Designing a nanobody against a bacterial transcriptional antiterminator

How does a binder cover a surface where charge and grease sit side by side? The site on this target, a transcriptional antiterminator from Gammaproteobacteria, centres on a helix that mixes acidic and hydrophobic side chains. The acids are costly to pull out of water, while their oily neighbours gain from being buried.

The target sequence is: MIQDYQPLSCDLYDYIEIACLHRYQLHIELVGGARLDARAMTTLTTPDKEEFLLVQNEGGQERLRLDQITAITPLTEGASFGRVLLGNQIC

The starting nanobody is: QWQLVESGGGLVQAGGSLRLSCTASGFTVSDVLNGWYRQTAGNEREWVAFIFRRGKTNYADSVKGRFTISRDNAKNTVYLQMNSLKPEDTAVYYCAALNYREKLISWGQGTPVTVSS

Predicted complex (target, then binder):
């Protein structure tokens, strides 16, 4: 279990921010293998400098810490990107 | 104040080519995600292409292989090279830049493109 937040090391925020701007429905893969489908809403930063993706699904809203997300895939037709691994990337 | 100014639109025959330009002021194009959208009358703006901060490009399926987005950092300008144009590409083309702080897309004024058969 990761206890301390580790910020994304590259401009991977671009994909997250695009998803929020377009309100993409996402298939989201998490650390440990869990998966969910949810609509991207916005990003949040806590006073502790942890960053979260706020998503909406049939059960309501939930927050996903960005370092716990391993991949996102837009399910929305005409999306500007496909499946993206949210690991280390060349800047 | 972020500003984006498009140019290069016009009338072109089907099968022809056109290059659109978008010159930015108030920010550096390589610091943000830039893109092109297009809009036909009565419809919402449709995404066409993005160029990411690191230079990766993505395209809508309808333009893949025909359109190329690029940028010239020295001129602070983003381009859309449009080849093999079709009448279906007729639209007003808008330059776009992602304003991360405001969580919005900043838009240019638009440049009309008409592709005649």

All structures and outcomes here are computed, with effects on binding inferred from modelled complexes rather than measured. Residues are numbered sequentially along each chain, not by an antibody convention. Each trial makes substitutions in the best nanobody so far, called the baseline.

Q: What does F50Y/R54Q do in CDR2? F50 rests against target I18 and S80. R54 forms a salt bridge with target D11, touches C91 and hydrogen bonds to the I90 backbone.

A: The pair is predicted to be neutral, and the baseline stays. Y50 adds a hydrogen bond to target H22, while Q54 keeps only a contact with target D11. A gain may offset a loss, or neither may matter much.

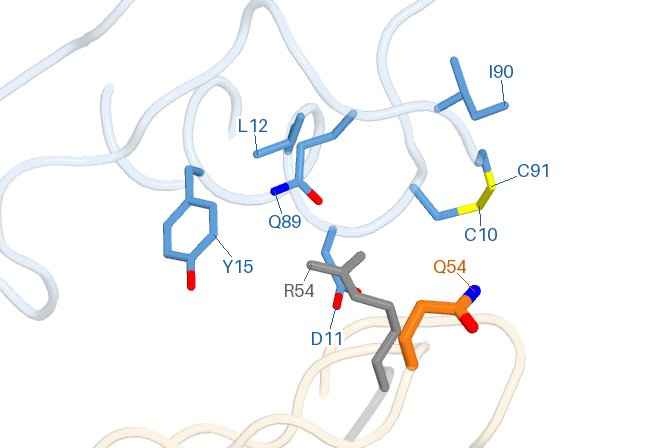
R54Q near target D11, I90 and C91, with the old side chain gray, the new one orange and target residues blue. Throughout, dashed lines are the polar contacts of just the one model drawn; only those that persist from model to model count as bonds in the text.

Q: What about R53S, at a CDR2 arginine that forms a salt bridge with target D14?

A: This is predicted to be strongly deleterious. No reliable binding pose emerges, but a short, uncharged serine presumably leaves the acid without its partner.

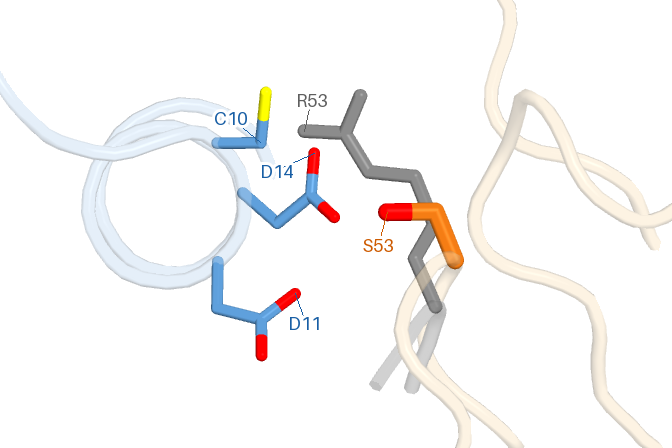
R53S beside target C10, D11 and D14.

Q: F52, also in CDR2, lays its ring across target D14, Y15 and I18. How does F52V fare?

A: The prediction is deleterious, and the complex cannot be modelled with confidence. Valine is probably too small to span the same stretch of helix.

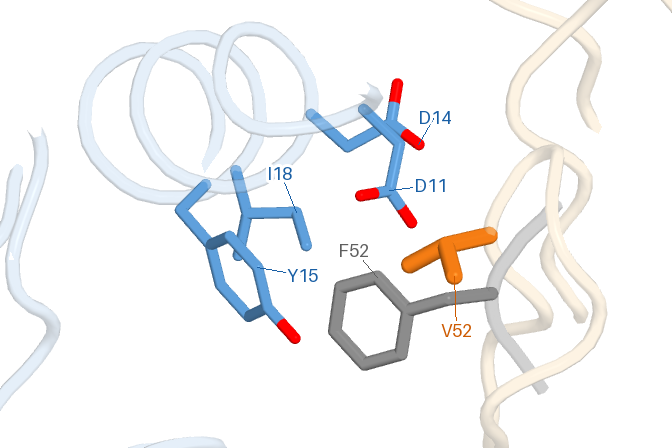
F52V with target D11, D14, Y15 and I18.

Q: In CDR3, I105 sits against target L21. What happens with I105V?

A: It is predicted to be strongly beneficial and becomes the baseline. V105 only grazes L21, and the nanobody shifts. Framework Y37 now meets target L21, while framework W47 and CDR2 F50 meet target H22. F50 leaves target S80, and binder Y100 leaves target D14. The gain likely comes from this reseating, which the smaller side chain may allow.

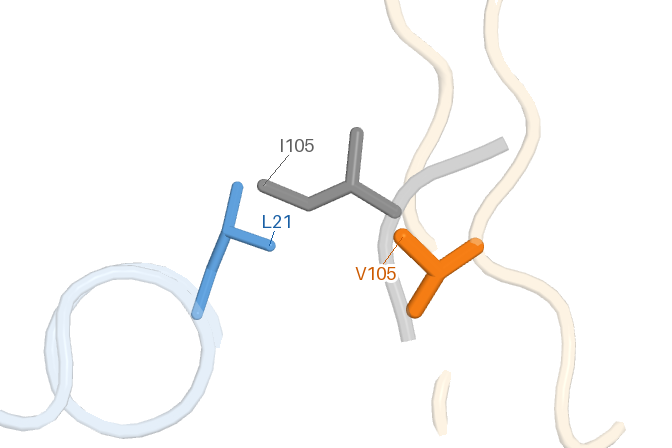
I105V near target L21, with the old binder superimposed on the new pose.

Q: What does Y100H do? In this pose, Y100 of CDR3 touches target E17, C20, T42 and T43. Its backbone hydrogen bonds to E17, and its side chain to the target L21 backbone.

A: A strongly deleterious effect is predicted. H100 contacts only target Y13 and E17, and binder Y37 loses target L21. The more polar histidine seems a poor match for the patch around target C20.

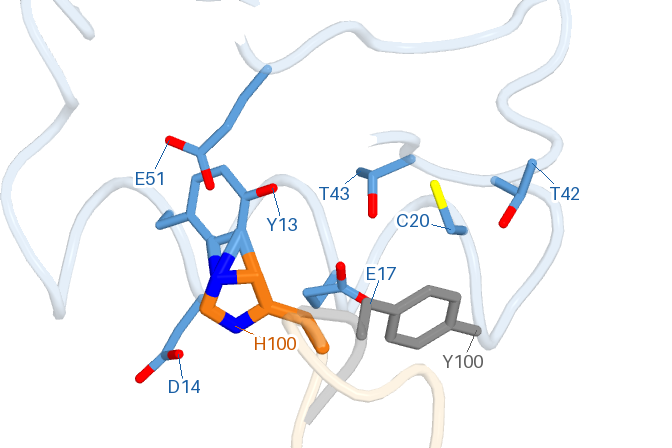
Y100H among target Y13, E17, C20, T42 and T43.

Q: L98 in CDR3 lies against target E17 and L21. What comes of L98R?

A: It is predicted to be strongly deleterious. R98 makes a salt bridge with E17 but gives up L21. Binder R53 loses its own bridge to E17, and binder Y37 also leaves L21. The new charge appears to displace an existing partner at the expense of hydrophobic contact.

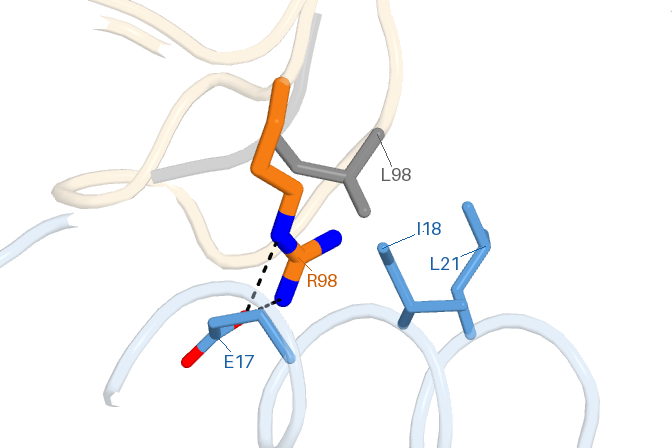
L98R beside target E17, I18 and L21.

Q: How does L98V/Y100L fare, changing both the leucine on target E17 and L21 and the tyrosine on the patch around target C20?

A: The pair is predicted to be beneficial and joins I105V in the baseline. Both positions keep their contacts, apart from the tyrosine's hydrogen bond to the L21 backbone, and binder L33 moves from target D14 to E17. Smaller hydrophobic residues may settle more comfortably, though this trial alone cannot divide the credit.

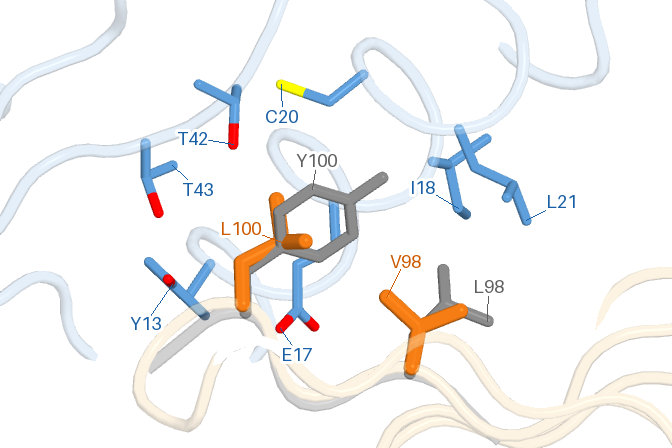
L98V/Y100L with target E17, C20, L21, T42 and T43.

Q: L33 in CDR1 now touches target E17 and I18. What is the effect of L33G?

A: The prediction is strongly deleterious. Glycine makes no lasting contact, and binder F50, R53 and K56 also lose interactions. Removing the side chain probably leaves a hollow that unsettles CDR2.

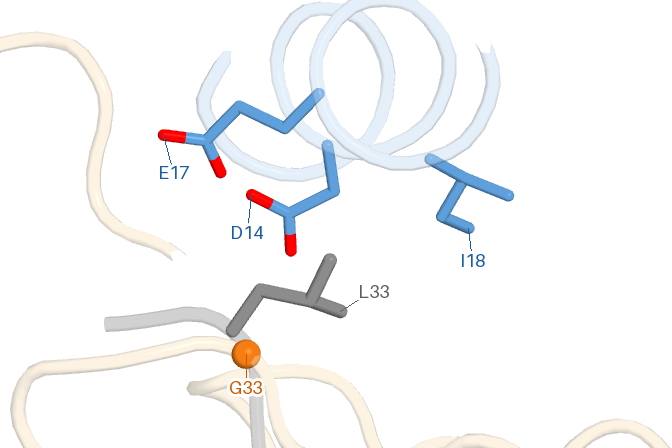
L33G near target D14, E17 and I18.

Q: And L33R, at the same leucine over target E17 and I18?

A: This too is predicted to be strongly deleterious, with no dependable pose to inspect. Despite the nearby acids, the space may suit only a compact hydrophobic side chain.

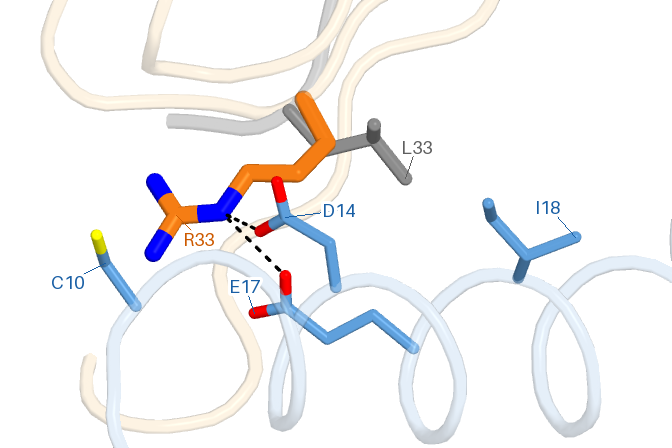
L33R near target C10, D14, E17 and I18.

Q: R53 now forms salt bridges with target D14 and E17, and its backbone hydrogen bonds to D14. What does R53D do?

A: Reversing the charge is predicted to be strongly deleterious. The pose is uncertain, but repulsion between aspartate and the target's acids is a likely cause.

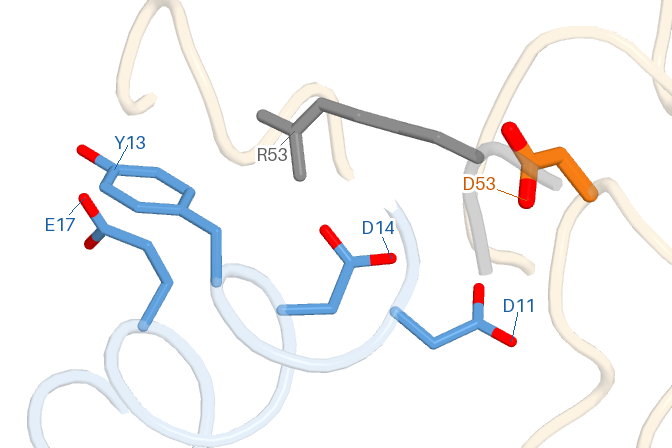
R53D with target D11, Y13, D14 and E17.

Q: L100 covers target E17, C20, T42 and T43. What if L100Y puts the tyrosine back?

A: The change is predicted to be neutral, so leucine stays. The hydrogen bond to the target L21 backbone returns, while binder L33 loses target E17. Since either residue serves alongside V98, the earlier paired gain probably owes more to L98V.

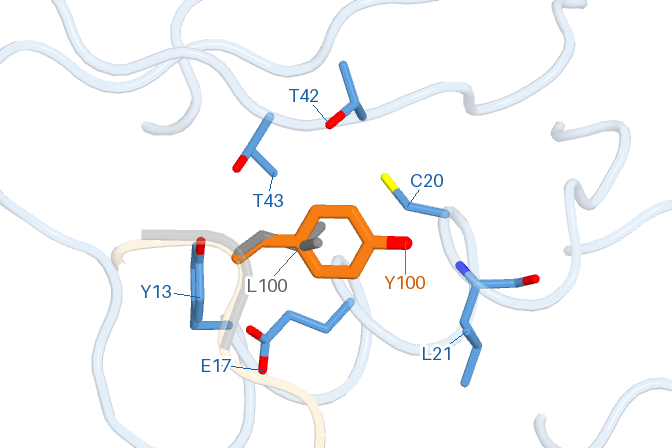
L100Y among target E17, C20, L21, T42 and T43.

Q: How does L100F fare on that same patch?

A: Again the prediction is neutral, and the baseline is unchanged. F100 reproduces leucine's contacts, although binder L33 loses target E17 and V98 loses target L21. Hydrophobic bulk seems to matter here more than exact shape.

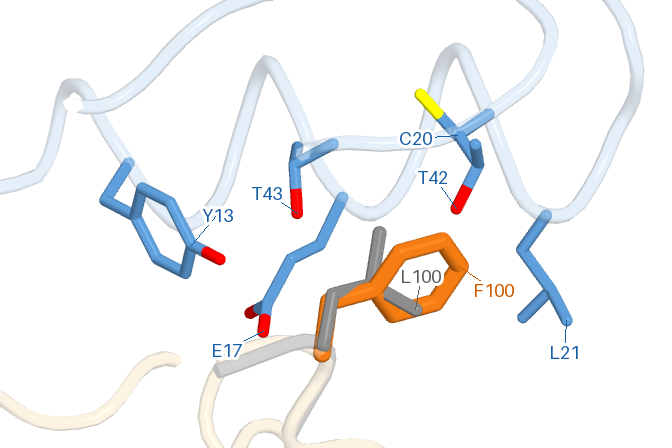
L100F among target E17, C20, T42 and T43.

Q: What about R54G/K103G? R54 now touches target C10 and C91, while K103 in CDR3 has no consistent partner.

A: Together they are predicted to be deleterious. G54 trades the cysteine contacts for a backbone hydrogen bond to target D11, and G103 remains unengaged. Lost packing or floppier loops could be responsible, and the two substitutions cannot be separated.

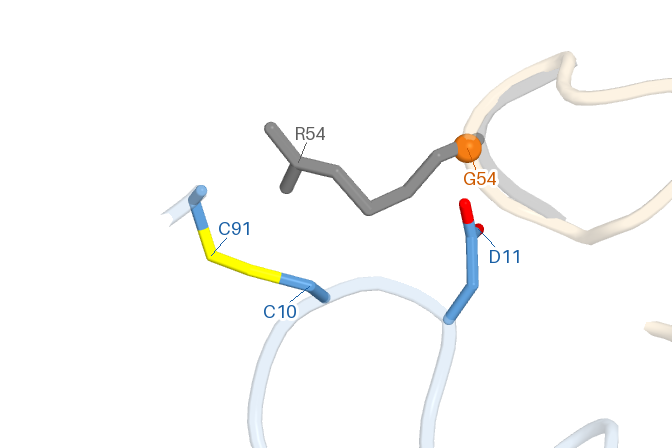
R54G beside target C10, D11 and C91.

Q: V98 contacts target E17 and L21. What follows from V98Y?

A: It is predicted to be deleterious. Y98 touches the same residues, binder K103 gains hydrogen bonds to target T42 and T43, and binder R101 loses one to target Y13. These contacts do not readily explain the result, though crowding by the ring is possible.

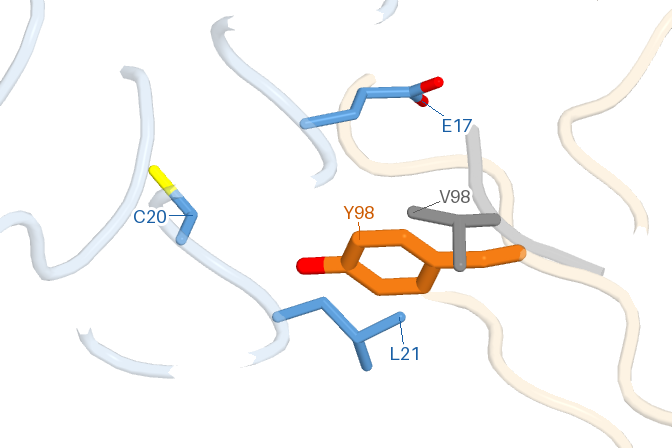
V98Y beside target E17, C20 and L21.

Q: What does R53K do at the arginine paired with target D14 and E17?

A: Lysine is predicted to be neutral, and arginine is retained. K53 preserves the salt bridges and the backbone hydrogen bond. Set beside serine and aspartate, it suggests that positive charge is what this position needs.

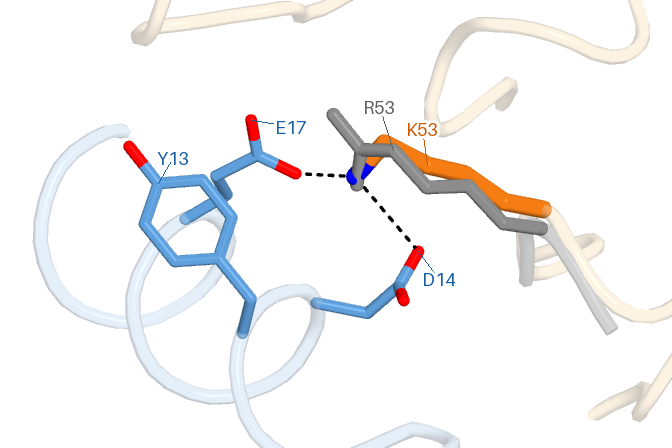
R53K with target Y13, D14 and E17.

Q: F52 now spans target D11, D14, Y15 and I18. How does F52R fare?

A: A strongly deleterious effect is predicted. R52 still touches D14 and hydrogen bonds to Y15, but leaves D11 and I18, while binder K56 loses its own bond to Y15. Together with the valine result, this points to a need for a broad nonpolar surface.

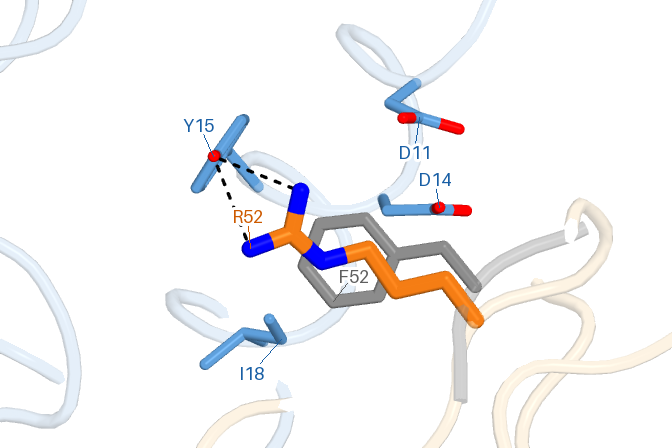
F52R with target D11, D14, Y15 and I18.

The best design overall carries L98V/Y100L/I105V. It has a confidently modelled interface and is predicted to bind far better than the start.

Its sequence is: QWQLVESGGGLVQAGGSLRLSCTASGFTVSDVLNGWYRQTAGNEREWVAFIFRRGKTNYADSVKGRFTISRDNAKNTVYLQMNSLKPEDTAVYYCAAVNLREKLVSWGQGTPVTVSS

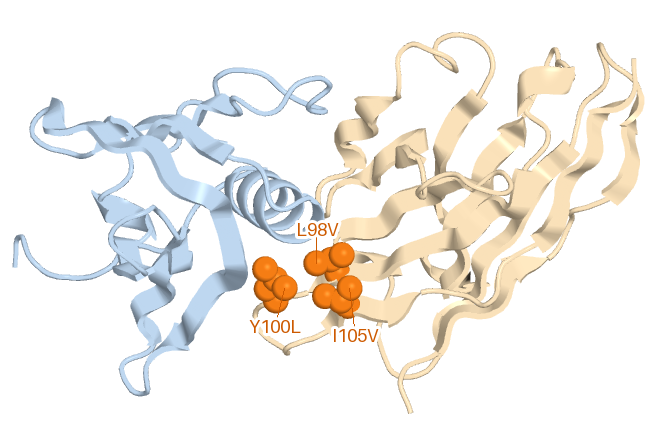
The final complex, with the target pale blue, the binder pale orange and the side chains from L98V/Y100L/I105V as orange spheres.

The predictions favor a binder that covers the helix with hydrophobic side chains and places a positive charge precisely. That means arginine or lysine at binder position 53, facing target D14 and E17, with binder F52 and L33 covering target I18. In CDR3, they favor compact valines at 98 and 105, near target L21, and leucine, phenylalanine or tyrosine at 100. In the resulting pose, binder Y37, W47 and F50 gather around target H22.

They disfavor removing or reversing the charge at 53, shrinking 33 to glycine or 52 to valine, and placing histidine at 100, tyrosine at 98, or glycines at both 54 and 103. Nor is an acidic surface an open invitation to arginine: at binder positions 33, 52 and 98, the hydrophobic residue is predicted to serve far better.